Tuning a minibinder against BAG family molecular chaperone regulator 2

The target is BAG family molecular chaperone regulator 2 from Neoptera: MESEQQQCSNELKPKDRLVGLLDQIEVHVEQLRKDASRLEEEKDSLLTTLDTLRNNDLLCTLEEPDRDDVLRYAERLSMRCLTVDVLVKVQRDHIQQEALHQVNGLIDGLVVGLRQDPSGTRQRCAEFMNACSSHGIGHSDKIFETAILGCTMDDQKRVKKRLQGLLDYIDKMHILELQ

The starting binder has 64 residues: MKLKELAKEIIENFDEVIELKEILNSGEDLDEEEKEEIYAKIKENISKIVSLFEQLAEEIEKLK

Computed backbone of the complex, before any changes:
């Protein structure tokens, strides 16, 4: 143990080097759990890195209690990676439902403008279109893309029925104006 | 009337999106290039719908 050469961080004890690698991996695992965007590639890369670490030659240099500690840490991080699929699906489902809610709110806001508050209509509709920016959906085109591409066909047909109700109201207004 | 025509255009573009999604859901014989073309057309229709909603909101503001 006293063969240290006195210069670089590679002179750390083998356990401290392995724990340092696991600490770095933990940062990436936690970033992955917070970011729903591209889970599959990053998850597989992290699991591969953890598998590689479990075969690292430095493990053979550790006494059994220290080796067990490192392996348990690596196993814990692997389990957190595997649970990320559920969290990402839940987060994607939440984002999708919020986007659909904003689209429906936009249509309802147009009806409110027709019935009682025409002058506030652009601002109200802009608020619905921008509401998902703070939740990571982004610009108005992406809100509609998220809602319409990701929703079920039944949900999309319900949105169309809501649009038809808007048109029917406009038709009623037009007929009353002609009388 | 401009309100009625804008609402009809929104519905027509939305109907096209429904039709395109039905093709994607029924088409096990579509290759990836064909699917990408359909997705691009859906996105074009969605962008048009957004523009039409903005125009409709502007026209509603003109009512008094």
């Amino acid at each position: 143990m006293e063969s240290e050469q006195q210069q670089c961080s590679n002179e750390l004890k083998p356990k401290d080097r392995l724990v340092g690698l696991l600490d770095q991996i933990e940062v990436h695992v936690e970033q992955l759990r917070k970011d729903a965007s591209r889970l599959e590639e990053e998850k597989d890369s992290l699991l591969t890195t953890l598998d590689t670490l479990r075969n690292n030659d430095l493990l053979c240099t550790l006494e059994e209690p220290d080796r067990d500690d490192v392996l348990r840490y690596a196993e814990r991080l692997s389990m957190r990676c595997l649970t990320v699929d559920v969290l990402v699906k839940v987060q994607r489902d939440h984002i999708q439902q919020e986007a659909l809610h904003q689209v429906n709110g936009l249509i309802d806001g147009l009806v409110v403008g027709l019935r009682q508050d025409p002058s506030g209509t652009r601002q109200r509709c802009a608020e619905f279109m921008n509401a998902c920016s703070s939740h990571g959906i982004g610009h108005s085109d992406k809100i509609f893309e998220t809602a319409i591409l990701g929703c079920t066909m039944d949900d999309q047909k319900r949105v169309k029925k809501r649009l038809q109700g808007l048109l029917d109201y406009i038709d009623k207004m037009h007929i009353l104006e002609l009388q | 009337m401009k309100l009625k025509e804008l609402a009809k255009e929104i519905i027509e573009n939305f109907d096209e999106v429904i039709e395109l999604k039905e093709i994607l859901n029924s088409g096990e014989d579509l290759d990836e290039e064909e699917k990408e073309e359909i997705y691009a057309k859906i996105k074009e229709n969605i962008s048009k719908i957004v523009s039409l909603f903005e125009q409709l909101a502007e026209e509603i503001e003109k009512l008094k």

Every structure and every change in binding described here is a computed prediction, not a measurement.

What do K43→G, A57→G and E58→N do to the starting binder? All lie in its second helix, where K43 touches target E145, while A57 and E58 meet target R122, E58 through a salt bridge. Predicted affinity falls sharply, and the mutant cannot be reliably placed on the target. Two glycines probably loosen the helix, and neutral asparagine cannot keep the charge pair. The starting design remains the parent, on which the next mutant is built.

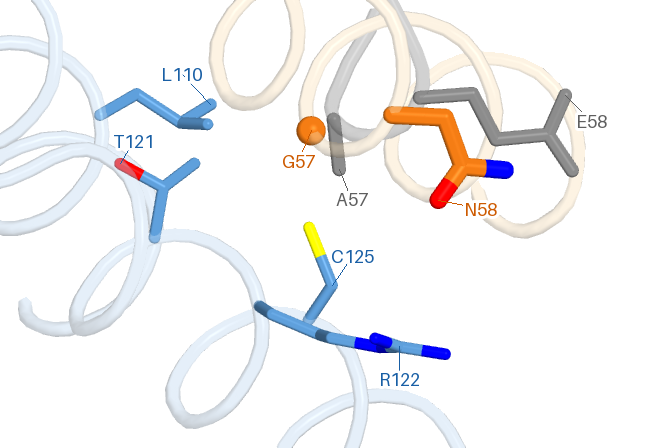
A57→G and E58→N beside target L110, T121, R122 and C125, with old side chains gray, new ones orange and target residues blue. The close-ups each come from a single predicted structure, whose polar contacts are dashed; some don't hold up in repeat predictions, and the text doesn't count them.

How does the binder fare with L3→F, E54→M and E58→Q? L3, in the first helix, rests on target I170, while E54 touches target M129 and E58 pairs with target R122. Predicted affinity is far lower, with no dependable bound arrangement. Removing two negative charges near an arginine may be costly, as may fitting a ring in place of leucine.

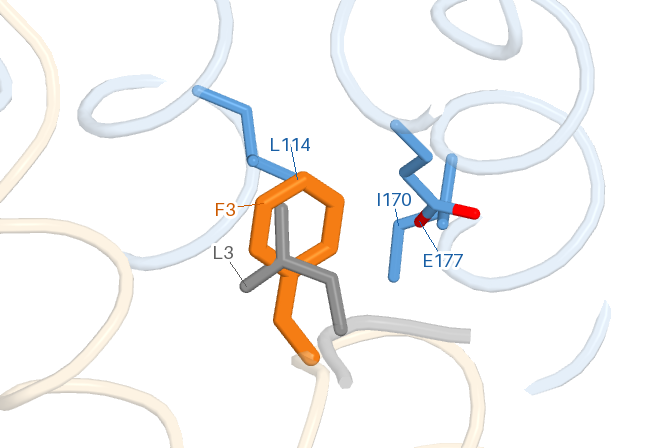
L3→F near target L114, I170 and E177.

What follows from I10→F, I60→S and E61→V? I10 touches target L163. Near the second helix's end, I60 nestles among target L110, G113, L114, P118 and T121, and E61 hydrogen-bonds to the backbone of target R122. The set is predicted to impair binding severely, leaving the complex uncertain. Small, polar serine seems ill suited to that largely nonpolar patch, though its effect is not isolated.

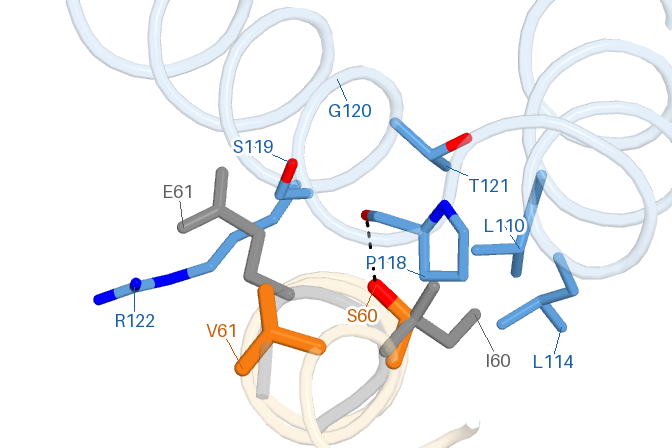
I60→S and E61→V with target L110, L114, P118 and R122.

What about L3→F, I10→T and I18→L, all in the first helix? L3 contacts target I170, I10 meets target L163, and I18 lies against target M153 and Q156. Predicted affinity drops steeply, and no trustworthy contacts emerge. Threonine offers less nonpolar surface and is a poor helix former, while the other two changes in shape may spoil the fit.

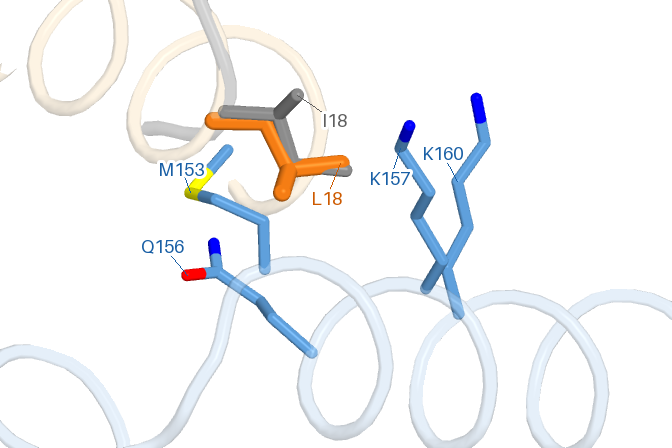
I18→L near target M153, Q156, K157 and K160.

How do I18→V, K43→L and A57→I compare with the parent? I18 touches target M153 and Q156, K43 target E145, and A57 target R122. Predicted affinity rises, and this mutant becomes the parent. V18 keeps Q156, L43 keeps E145, and I57 reaches target T121 and C125 as well as R122. Binder E54 and E61 gain salt bridges to R122, although some contacts elsewhere lapse. Isoleucine plausibly fills space that alanine leaves empty, but the gain belongs to the three together.

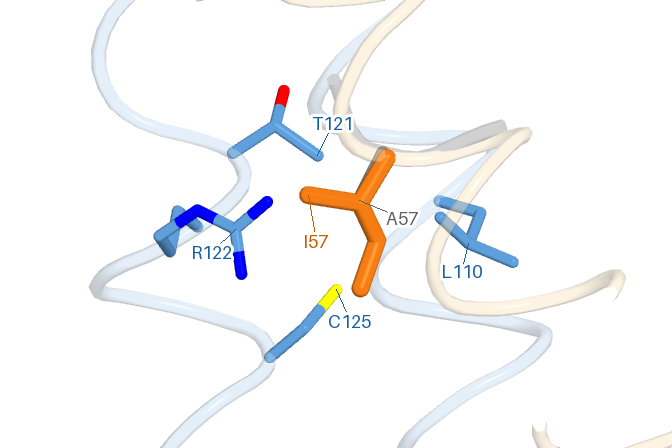
A57→I beside target L110, T121, R122 and C125.

What happens on adding M1→S, K4→R and V50→A? At the binder's tip, M1 touches target H174. K4 forms a salt bridge with target D171, and V50, midway along the second helix, meets target S140 and F144. These substitutions are predicted to improve binding and are carried forward into a new parent. S1 makes no lasting contact, R4 keeps the salt bridge, A50 still touches F144, and binder L56 now reaches target L110. A smaller residue at 50 may let the helix settle differently, or arginine may suit D171 better.

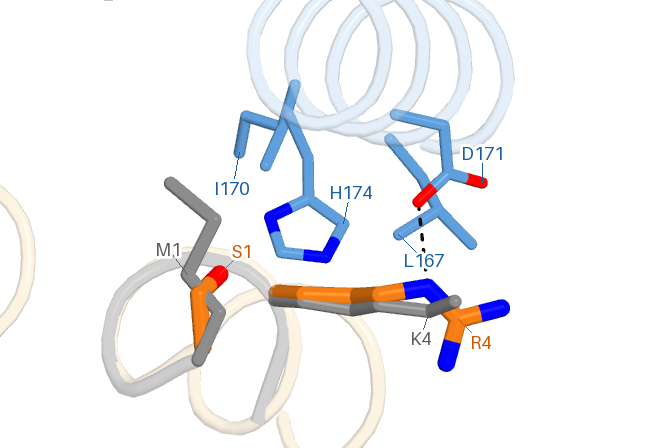
K4→R and M1→S with target L167, I170, D171 and H174.

Where do A7→H, V17→L and E61→K lead? In the first helix, A7 faces target L167 and V17 grazes target I148. E61 touches target S119 and bonds to the backbone of target R122. Predicted affinity is much lower than the parent's, and the binder's position is unresolved. Histidine may crowd L167, and lysine may be repelled by R122.

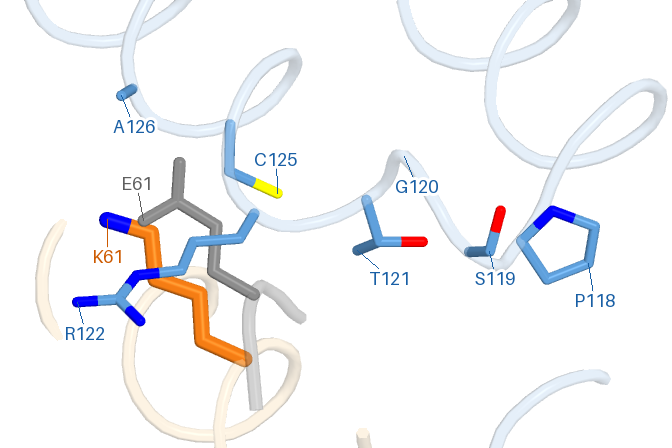
E61→K near target P118, S119, T121 and R122.

What is the effect of A7→E, L43→A and E61→Y? A7 sits against target L167, L43 against target E145 and L149, and E61 by target S119 and R122. Predicted affinity falls a long way, with no reliable complex to inspect. Likely costs include a charge pressed against a leucine and less nonpolar cover for L149.

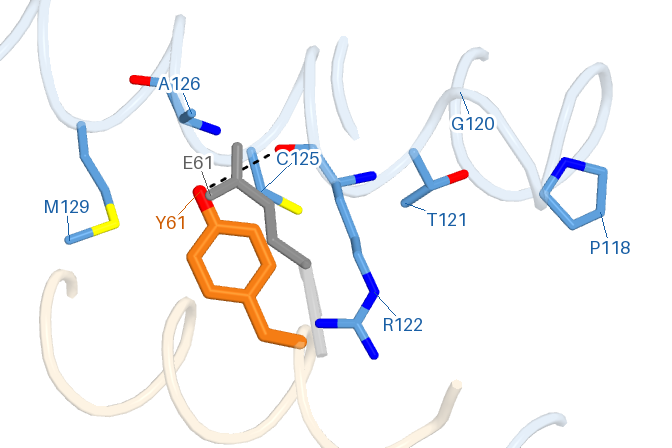
E61→Y beside target P118, R122, C125 and M129.

How does the parent respond to V18→A, K21→M and Y39→F? V18 touches target Q156, and Y39, in the second helix, touches target L149. K21, in the first, hydrogen-bonds to Q156 and to the target backbone at I148, L149 and C151. Predicted affinity is far lower. M21 and F39 both rest on L149, but the lysine's hydrogen bonds are gone and A18 scarcely reaches Q156. Methionine's side chain cannot donate to backbone carbonyls, which probably explains part of the loss.

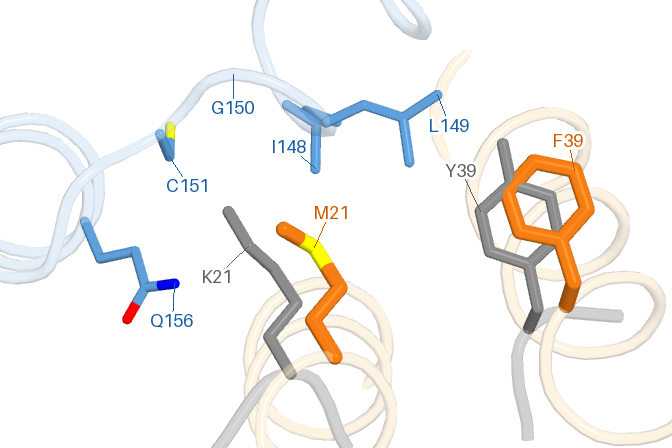
K21→M and Y39→F with target I148, L149, C151 and Q156.

What comes of L3→R, I11→Q and E54→H? L3 meets target I170, I11 lies across target K160, L163 and L167, and E54 pairs with target R122. The combination is predicted to impair binding greatly, and no clear docking emerges. Two nonpolar contact residues turn polar while a salt bridge loses its acid, and any of these changes could matter.

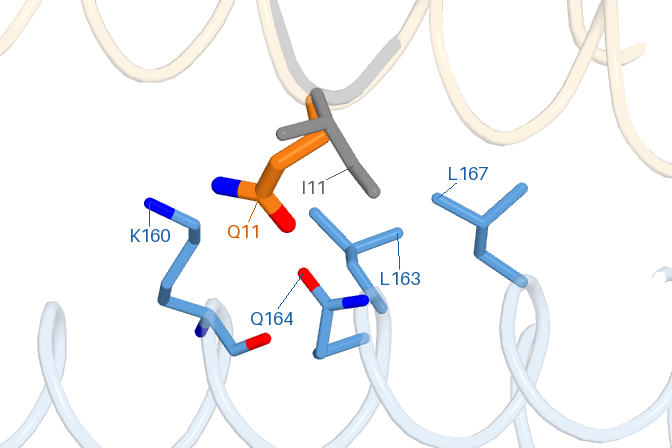
I11→Q, overlaid on the parent's bound position, near target K160, L163, Q164 and L167.

What if the mutant carries V18→R, F53→L and E61→D? V18 touches target Q156, and E61 target S119 and R122. From the second helix, F53 reaches into a cluster of target L106, I107, L110, F144 and L163. Predicted affinity plunges. Of that cluster, L53 retains only F144, while R18 merely brushes target M153 and Q156, and D61 keeps the backbone bond. Leucine appears too small to replace the ring, though the other substitutions may contribute.

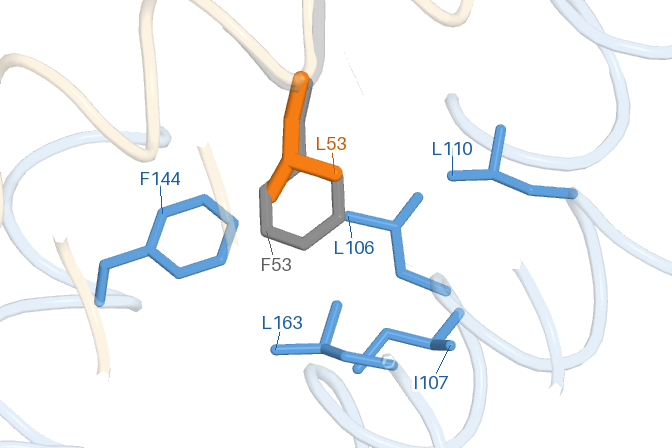
F53→L among target L106, I107, L110, F144 and L163.

How do A7→L, I11→A and A50→L play out? A7 touches target L167, I11 target K160, L163 and L167, and A50 target F144. Predicted affinity is much lower, and the mutant finds no convincing seat. The leucines may overfill tight spaces while alanine leaves a gap at 11, suggesting that nonpolar side chains also need the proper size.

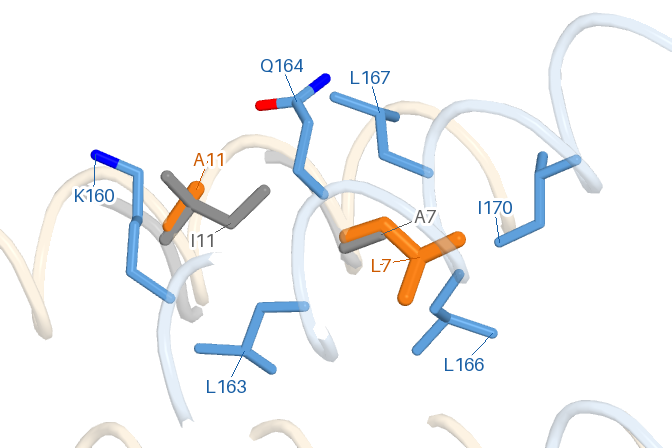
A7→L and I11→A, overlaid on the parent's bound position, with target K160, L163, L167 and I170.

What do R4→M, A50→L and E58→Y bring? R4 pairs with target D171, A50 contacts target F144, and E58 only skims target R122. Predicted affinity falls heavily, leaving the new contacts unknown. Methionine cannot form the salt bridge, and a second loss involving A50→L fits crowding at F144 without proving it.

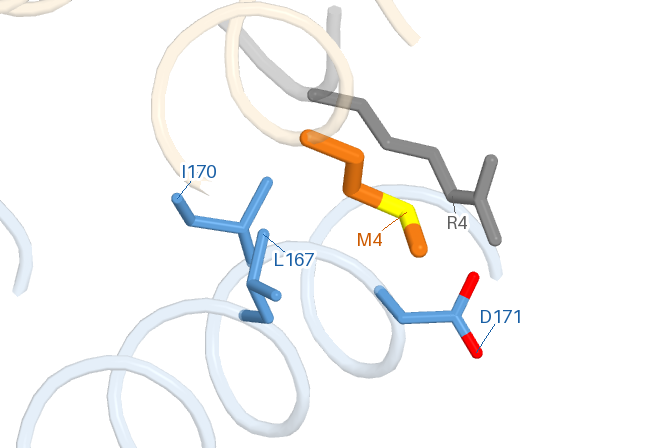
R4→M near target L167, I170 and D171.

How does the first helix take A7→G, F14→K and V17→A? A7 meets target L167, V17 lightly touches target I148, and F14 spans target I148, Q156, V159 and L163. Predicted affinity is far lower, with no well-defined complex. Lysine would put a charge into a mostly nonpolar site, and glycine may weaken the helix.

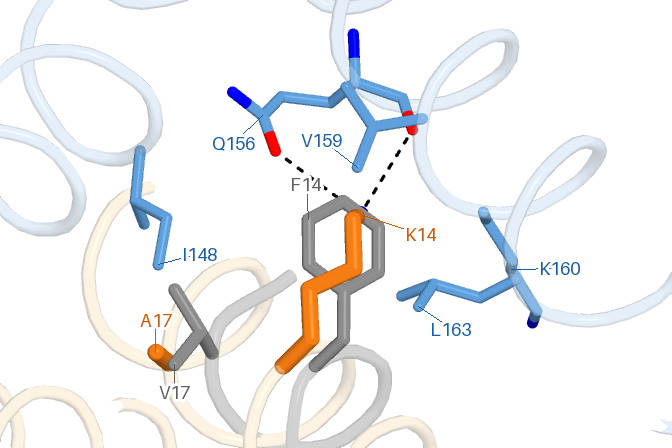
F14→K and V17→A with target I148, Q156, V159, K160 and L163.

What results from V17→S, K21→R and I60→P? V17 grazes target I148, K21 bonds to target I148, L149, C151 and Q156, and I60 contacts target L110, L114, P118 and T121. Predicted affinity is lower. S17 still grazes I148, and R21 keeps the backbone bonds to I148 and C151 but not the other bonds. P60 loses L110, and binder L63 leaves P118. Proline may distort the helix end, and arginine may fit the lysine's site imperfectly.

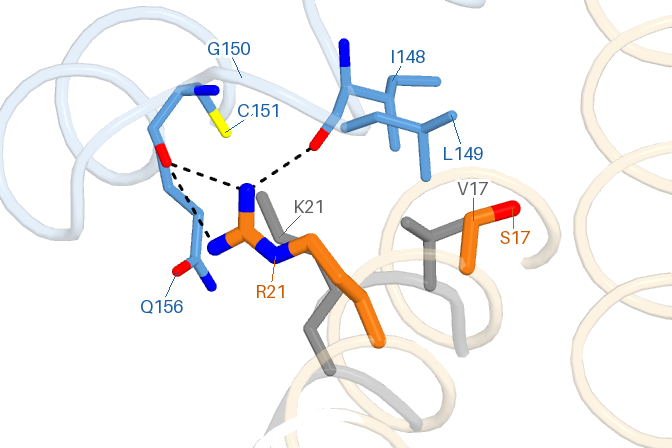
K21→R and V17→S beside target I148, L149, C151 and Q156.

What changes with K8→L, L56→H and E61→Y? K8, in the first helix, touches target L167, while L56, in the second, meets target L110, and E61 bonds to the backbone of target R122. Predicted affinity falls. L8 keeps L167, H56 touches L110 and target L166, and Y61 leans on R122 without the hydrogen bond. Binder E54 loses its salt bridge, and binder A7 and F53 lose target L167 and L163 respectively, so a small shift across the interface may be responsible.

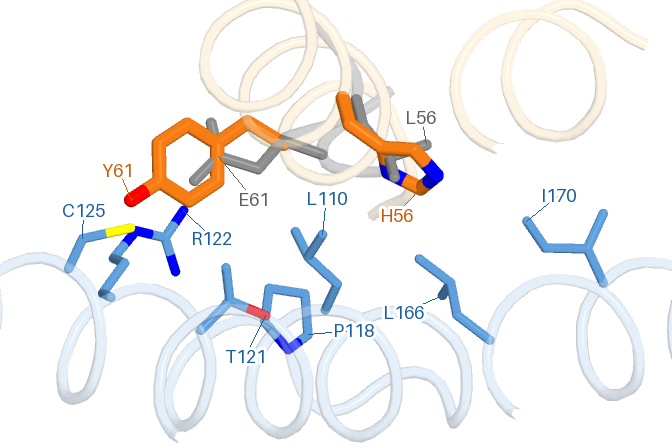
E61→Y and L56→H with target L110, R122 and L166.

How do L3→M, E28→P and E44→R affect the parent? L3 touches target I170, whereas E28, in the connecting loop, and E44, in the second helix, have no consistent target partner. Predicted affinity is essentially unchanged, and the parent is kept. M3 touches I170 and adds target L114, while P28 and R44 stay out of the interface. Flexible, nonpolar methionine seems an adequate stand-in for leucine.

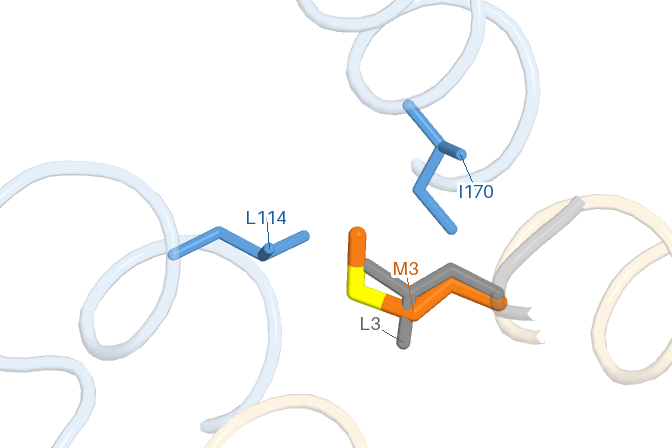
L3→M near target L114 and I170.

The best design combines M1→S, K4→R, I18→V, K43→L, V50→A and A57→I. Its modelled interface is confident, and its predicted affinity is far higher than the starting binder's: SKLRELAKEIIENFDEVVELKEILNSGEDLDEEEKEEIYAKILENISKIASLFEQLIEEIEKLK

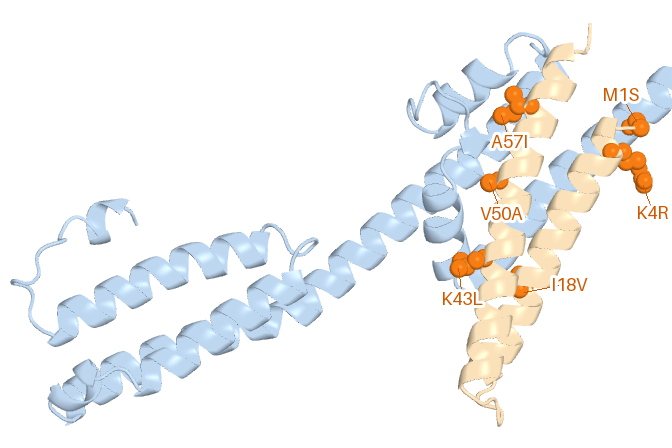
The whole final complex, with the target pale blue, the binder pale orange and side chains that differ from the start as orange spheres.

The predictions favor two helices presenting a closely fitted nonpolar face. Binder F14 and F53 supply aromatic rings around target I148, F144 and L163. Binder L3, I10 and I11 follow the target helix from L163 to I170, binder L43 and I46 cover target E145 and L149, and binder I57 and I60 meet target C125, L110 and L114. Small alanines appear to suit binder positions 7 and 50.

Around that face, the predictions favor lysine at binder position 21 for the target's backbone, a positive side chain at 4 for target D171, and acids at 15 for target K160 and at 54 and 61 near target R122. They argue against shrinking or charging the nonpolar anchors, enlarging those alanines, or placing glycine or proline in the contact helices. Because every mutant carries several substitutions, each preference for a single position remains an inference.